Student: The target is a ferrous iron transporter FeoA-like domain-containing protein from Gammaproteobacteria: MIKHNTSTKAFPLVMASKGEWVEIVGVTGGQVWENELVELGLIDGKKIQICHNYRASGMVVIHKGTRVALGKMLVHKVMVVPVLN

The starting design is an 81-residue minibinder: SLKNLSEEQLDEIIDRVGERVGGDQDIILLEIADRVIREAEEEGEELEPEKILERIEEELRKRGYPIIVEIIREVVREVLN

Backbone model:
Amino acid sequence: MIKHNTSTKAFPLVMASKGEWVEIVGVTGGQVWENELVELGLIDGKKIQICHNYRASGMVVIHKGTRVALGKMLVHKVMVVPVLN
Amino acid sequence: SLKNLSEEQLDEIIDRVGERVGGDQDIILLEIADRVIREAEEEGEELEPEKILERIEEELRKRGYPIIVEIIREVVREVLN
Repeated sequence: MIKHNTSTKAFPLVMASKGEWVEIVGVTGGQVWENELVELGLIDGKKIQICHNYRASGMVVIHKGTRVALGKMLVHKVMVVPVLN
Repeated sequence: SLKNLSEEQLDEIIDRVGERVGGDQDIILLEIADRVIREAEEEGEELEPEKILERIEEELRKRGYPIIVEIIREVVREVLN
């Protein structure tokens, strides 16, 4: 499966804006963060919408209609691309 | 209005508080903040930042996190002056 949505450059989730739809393309920082994403159901290819971005403290996102709080360490590790169309 | 807390200041307060708390307390803070904001929106209530913060503090005390409330009060003083 392609890790990027086309040729768009991936960026850290923490940089996404409120209301933006993004697609998860990977996670950095090792197995611990990969495991945490899997437990949240936020694996590669999932599309989420940003509800609130509190920058250094984390964010709240919507995944399949469920609101999920993501802590400060995780939001810097998750790599995303914009959802086009 | 007699209220002087802006939406940007509320976000800054939440940001600074979350940065200072340990363990999973940043997640607890964000879940409560999201719940308070969502419930106000569902009721058609305008989002007055100081009311949102008051409700966040109330919920934190009810759930047994008075230390986070004390941190909030510290940060409010820093942000407002």

Where do they meet?

Tutor: The binder's first two helices cover target strands carrying His52, Tyr54, Arg55, Ser57 to Val60, Arg67 and Ala69, plus the loop around Lys72. All structures and changes in binding here come from computation, not measurement. Each round mutates the parent sequence, the best design so far, and only a predicted improvement replaces it.

Student: What do D15L, D26A and D34M do in round 1?

Tutor: They are predicted to impair binding. The binder's three aspartates form salt bridges with target Arg55, Lys72 and Arg67, respectively. Nonpolar replacements cannot pair with those charges, which may be why the variant has no reliable placement.

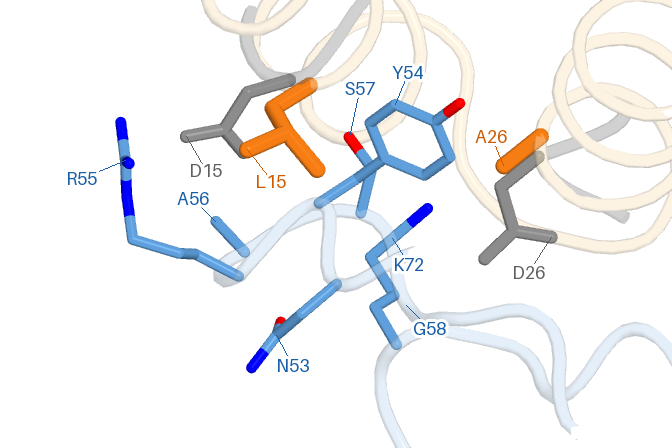
D15L and D26A near target Arg55 and Lys72, with old side chains gray, new ones orange and target residues blue. Dashes in these pictures mark polar contacts in a single prediction; the text counts only contacts that most of the models share.

Student: Round 2 brings I14M, D15S and D34N. What happens?

Tutor: The modelled interaction gets weaker. Binder Ile14 rests against target Tyr54, and methionine changes that shape, while serine and asparagine remove the charges facing target Arg55 and Arg67. The new contacts are uncertain.

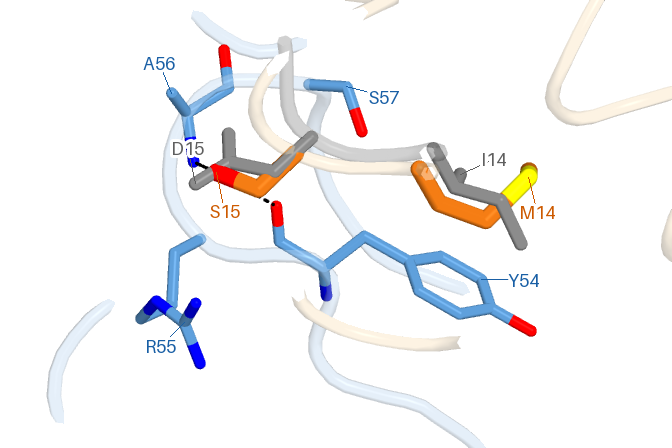
D15S and I14M beside target Tyr54, Arg55 and Ser57.

Student: And D11L, L30R and I37N in round 3?

Tutor: This is expected to be a weaker binder, with no clear docking position. On helix 2, binder Leu30 lies against target Tyr54, Gly58 and Met59, and binder Ile37 against target His52. Charged or polar replacements probably suit those surfaces poorly. Binder Asp11 only grazes the target.

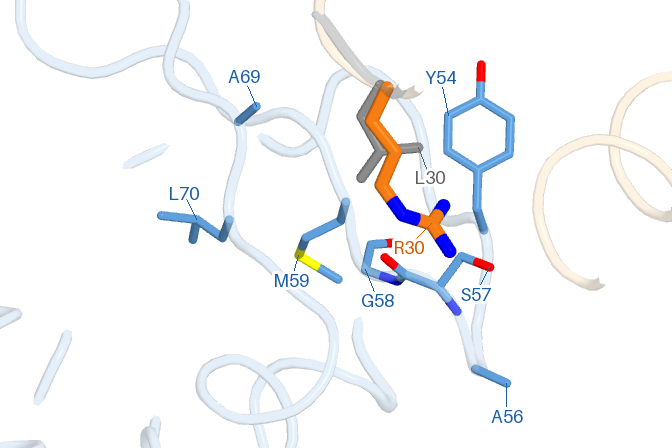
L30R among target Tyr54, Gly58, Met59 and Ala69.

Student: How about S6T, D15Y and D24E in round 4?

Tutor: They are predicted to improve binding greatly, and all three enter the parent sequence. On helix 1, binder Asp15 gives up its salt bridge to target Arg55 and its hydrogen bonds to the backbone of target Ala56 and Ser57. Tyr15 instead lies against that arginine, keeping its own backbone bond to the serine.

Elsewhere, binder Asp34 gains a hydrogen bond to target His52, and binder Leu30 reaches target Ala69. Binder Asp26 trades its salt bridge with target Lys72 for packing, while binder Ile27 and Glu31 loosen their contacts. Aromatic rings suit arginine's flat charged group, and binder positions 6 and 24 make no lasting contact, so tyrosine is the likeliest cause, though it is not isolated.

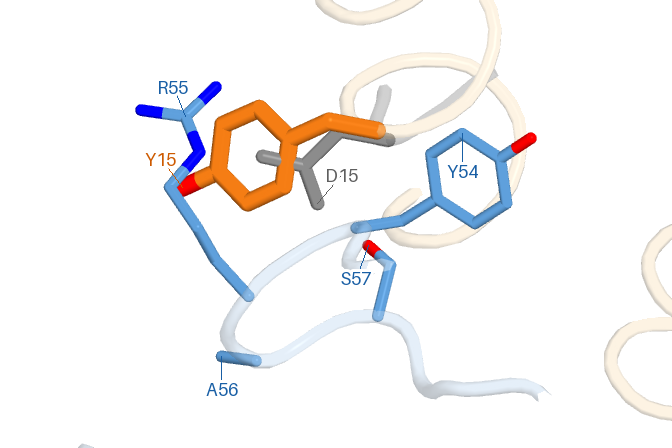
D15Y beside target Tyr54, Arg55, Ala56 and Ser57.

Student: What follows from Y15F, E19L, R20S and A33E in round 5?

Tutor: The modelled interaction gets much weaker, and the arrangement is uncertain. Binder position 15 loses its hydroxyl, and position 33 gains a charge near target Tyr54. Binder Glu19 bonds to target Ser57 through its backbone and binder Arg20 hardly touches, so the contacts offer no clear explanation.

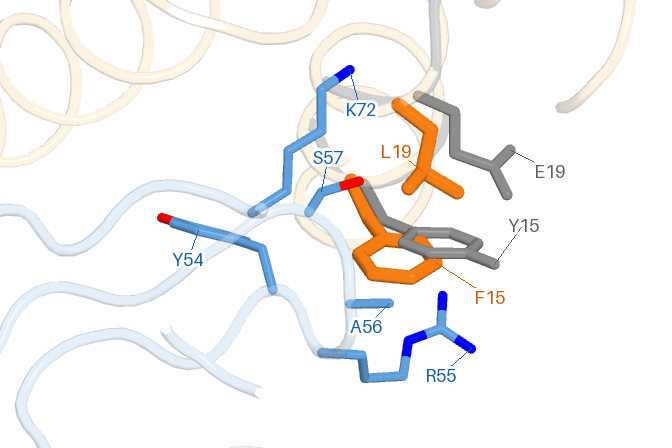
Y15F and E19L near target Arg55, Ser57 and Lys72.

Student: Round 6 combines D11R, D26L, L30A and R38E.

Tutor: That is expected to be a far weaker binder, without a dependable pose. Leucine cannot reproduce binder Asp26's hydrogen bond to the backbone of target Lys72, and alanine removes most of binder Leu30's packing surface. R38E could relieve repulsion from target Arg67, but any benefit is hidden.

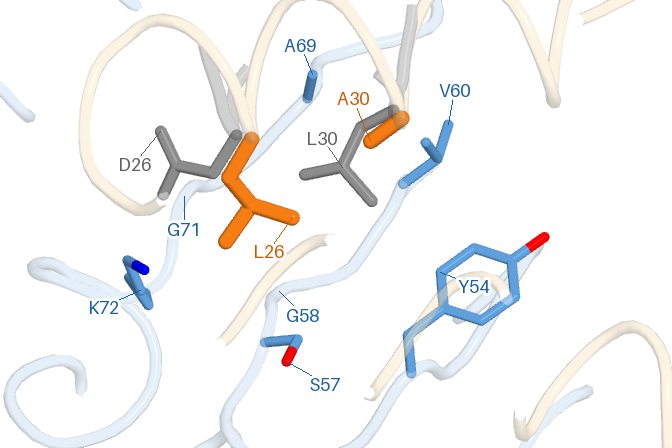
L30A and D26L near target Tyr54, Ala69 and Lys72.

Student: What about E19Q, R20K, D26K and D34T in round 7?

Tutor: They are predicted to impair binding severely, and the binder sits differently. Its Gln19 and Lys26 hydrogen-bond to target Ser17, with that lysine also pairing with target Glu20. Binder Thr34 merely brushes the target around Phe11. Losing the aspartates that face target Lys72 and Arg67 plausibly undermines the original site.

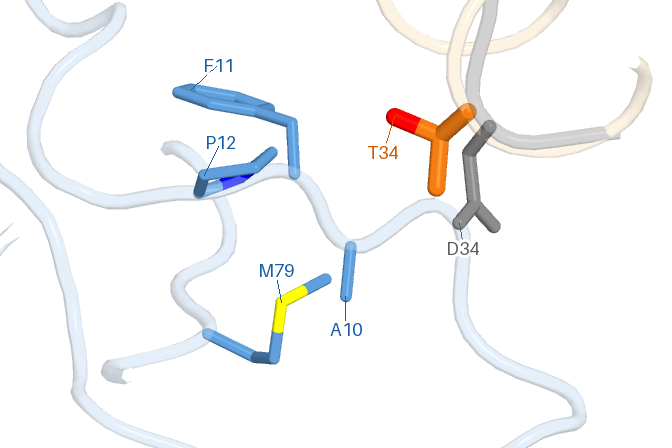
D34T with target Ala10, Phe11, Pro12 and Met79.

Student: And round 8, with I27N, L30Y, A33V and D34L?

Tutor: The modelled interaction becomes far weaker, with no trustworthy placement. Leucine cannot make binder Asp34's polar bonds to target His52 and Arg67, and tyrosine may be too large for binder Leu30's place against target Gly58.

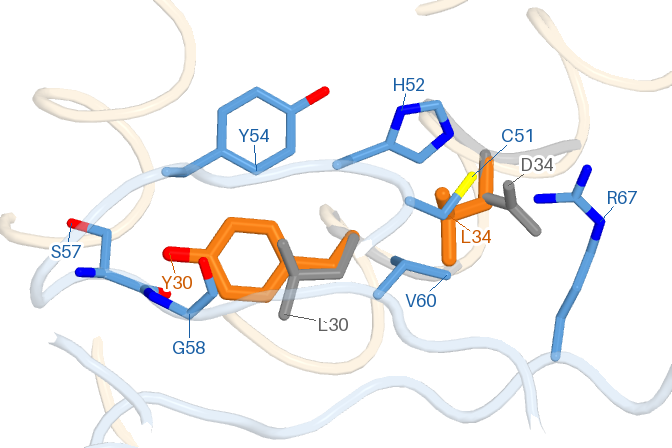
D34L and L30Y near target His52, Gly58 and Arg67.

Student: Round 9 has I14M, Y15W, V21Y and I37Q. How does it fare?

Tutor: It is expected to be a much weaker binder. The mutations alter side chains resting on target Tyr54, Arg55 and His52, and enlarge binder Val21, a loop residue whose backbone bonds to target Lys72. Poor fit is possible, but the new geometry is unresolved.

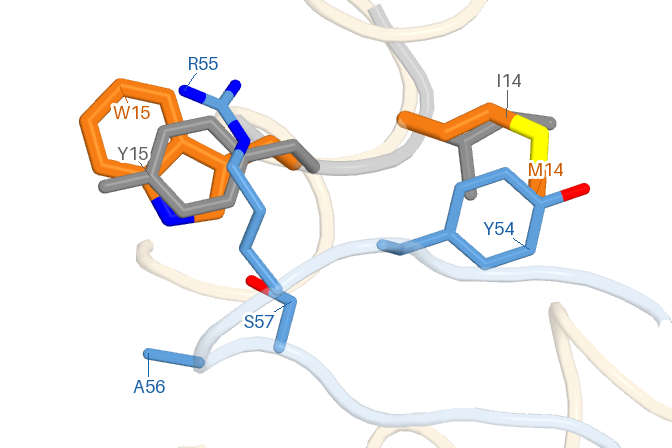
Y15W and I14M beside target Tyr54 and Arg55.

Student: What do G18E, D26N, I27S and D34W give in round 10?

Tutor: A much weaker modelled interaction, with no settled pose. Binder Gly18 bonds through its backbone to target Lys72, an approach that a side chain might obstruct. Tryptophan also removes the charge paired with target Arg67.

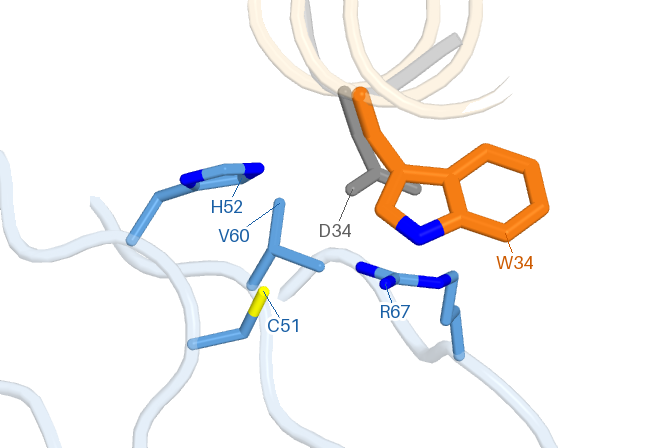
D34W near target His52, Val60 and Arg67.

Student: And Y15D, V21A, D26L and R38E in round 11?

Tutor: These are predicted to impair binding greatly, leaving the placement unclear. The binder loses its ring against target Arg55 and its side-chain bond to target Lys72. The starting design docks with its own Asp15, so that reversal may not be the whole explanation.

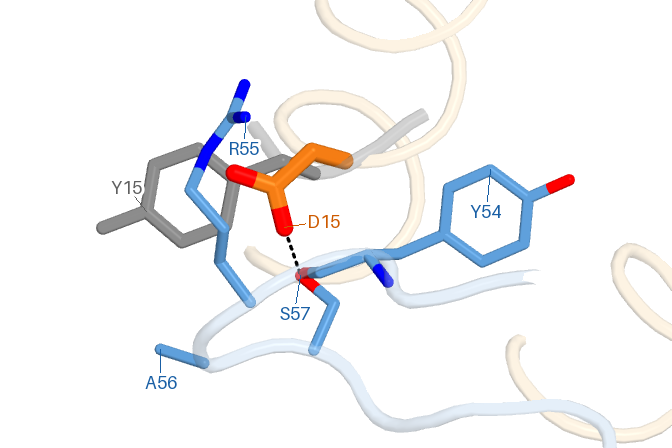
Y15D beside target Arg55, Ala56 and Ser57.

Student: Round 12 introduces E19K, I27F and D34F.

Tutor: The result is expected to be a far weaker binder, and its contacts cannot be assigned. Phenylalanine lacks binder Asp34's ability to bond with target His52 and Arg67, and binder Lys19 may be unwelcome near an already positive surface.

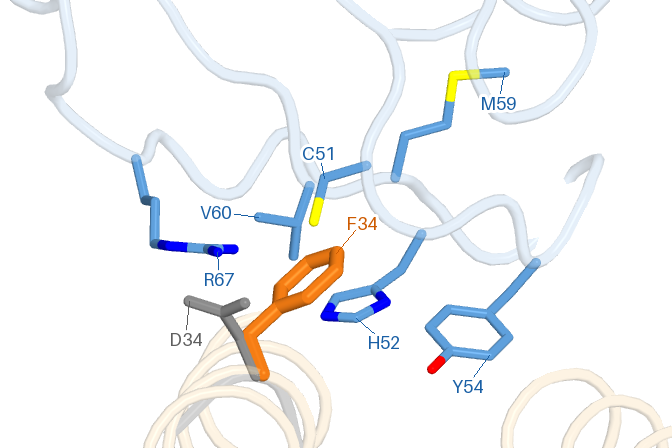
D34F among target His52, Val60 and Arg67.

Student: What about G23D, E31Q, I32V and P66E in round 13?

Tutor: The modelled interaction gets stronger, and all four join the parent sequence. Binder Gly23 has no lasting contact, whereas Asp23, early in helix 2, rests against target Met73. Binder Gln31 still only skims target Ala69, and binder positions 32 and 66 make no persistent contact. Binder Ile27 now settles against target Ala69, while binder Leu30 loses target Met59. The added contacts may help, as may aspartate's suitability for the start of a helix, but no mutation can be credited alone.

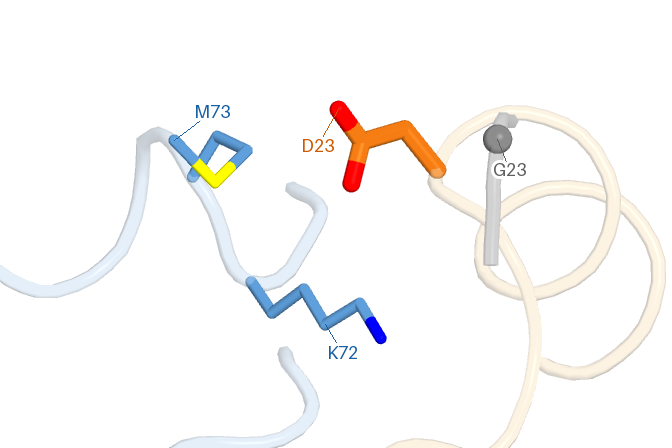
G23D beside target Lys72 and Met73.

Student: How do R20Y, D23L and I27F fare in round 14?

Tutor: They are predicted to impair binding sharply, and no convincing pose emerges. Binder Arg20 has no regular partner, but binder Asp23 and Ile27 meet target Met73 and Ala69. Greasier or bulkier replacements may not fit there.

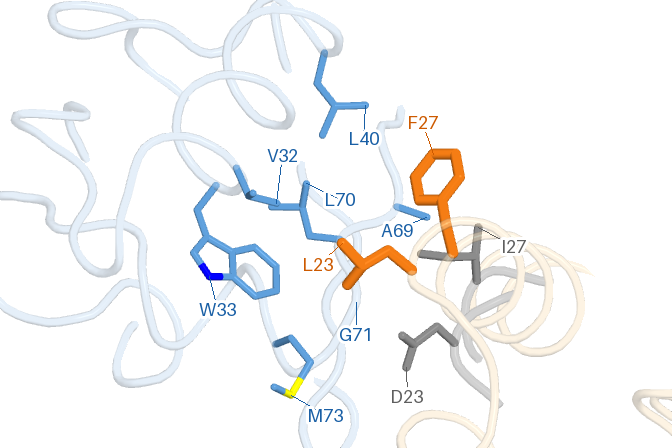
I27F and D23L near target Ala69, Gly71 and Met73.

Student: And E19D, R20A, Q31D and I37D in round 15?

Tutor: The modelled interaction gets much weaker, with the docking left uncertain. Binder Ile37's nonpolar side chain against target His52 is replaced, and aspartates within helices tend to destabilize them. Either could contribute.

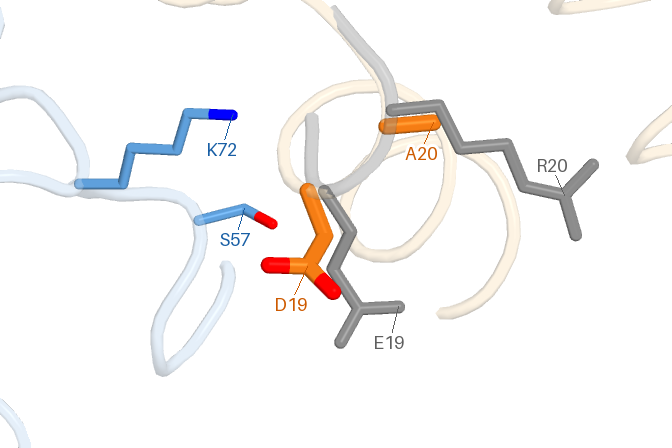
E19D and R20A near target Ser57 and Lys72.

Student: Round 16 makes I14F, D23S, L30F and I37G. What is predicted?

Tutor: It is expected to be a much weaker binder, lacking a reliable orientation. Binder Ile14 and Leu30 both touch target Tyr54, so two new rings could crowd it, while glycine offers target His52 no side chain.

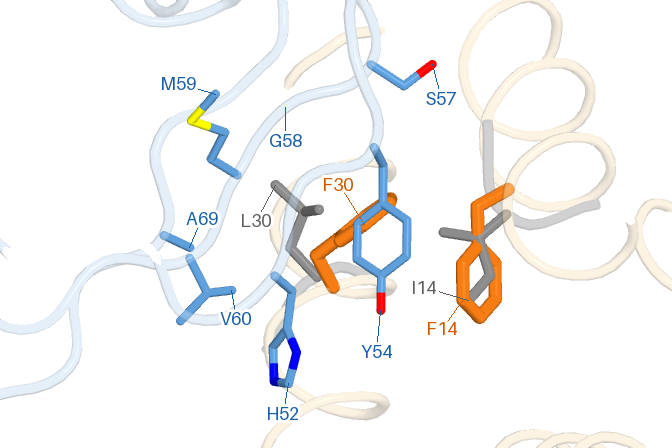
L30F and I14F around target Tyr54, Gly58 and Ala69.

Student: What of G18Q, E19T, D26E and D34N in round 17?

Tutor: They are predicted to impair binding greatly, with no well-defined complex. Asparagine removes the charge facing target Arg67, while longer side chains at binder positions 18 and 26 may disturb the hydrogen bonds to target Lys72.

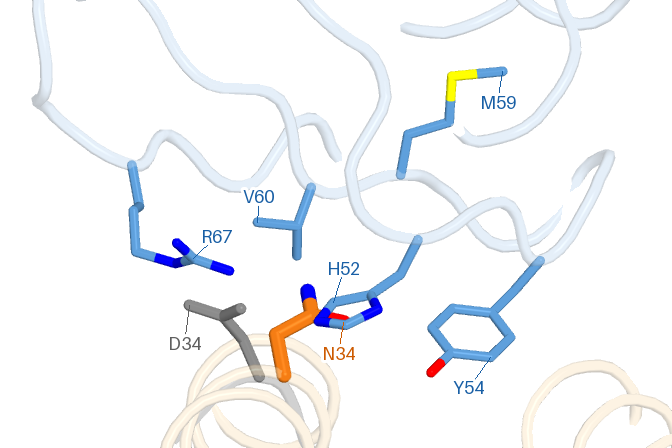
D34N near target His52, Val60 and Arg67.

Student: Which design is best overall?

Tutor: The round 13 design, carrying S6T, D15Y, G23D, D24E, E31Q, I32V and P66E. It is expected to be a far stronger binder than the start, and its interface is confidently predicted: SLKNLTEEQLDEIIYRVGERVGDEQDIILLQVADRVIREAEEEGEELEPEKILERIEEELRKRGYEIIVEIIREVVREVLN

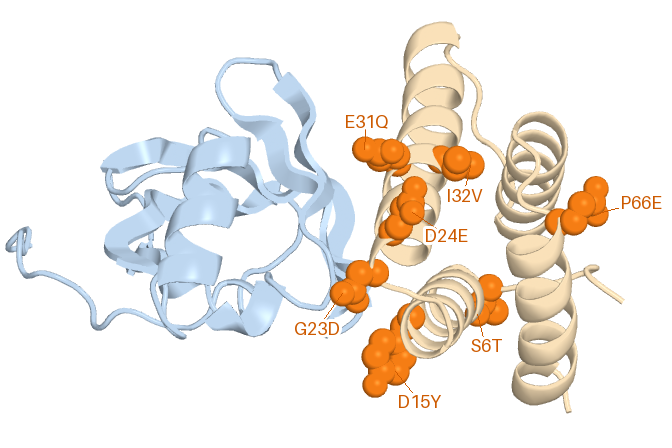
The whole final complex, with the target pale blue, the binder pale orange and side chains that differ from the start as orange spheres.

Student: So what does this target want from a binder?

Tutor: The predictions favor tyrosine at binder position 15 against target Arg55, which also pairs with binder Glu12. They favor medium-sized aliphatic side chains on the strands: binder Ile14 and Leu30 on target Tyr54, binder Ile27 on target Ala69, and binder Ile37 on target His52. The binder's aspartates complete the fit, with Asp34 engaging target His52 and Arg67, Asp26 bonding to the backbone of target Lys72, and Asp23 meeting target Met73. Binder Gly18, Glu19 and Val21 supply backbone hydrogen bonds.

The predictions disfavor replacing binder Asp26 or Asp34, enlarging Gly18, putting rings at positions 14, 27 or 30, and making Leu30 or Ile37 small or polar. Because every round changes several residues, each preference remains an inference.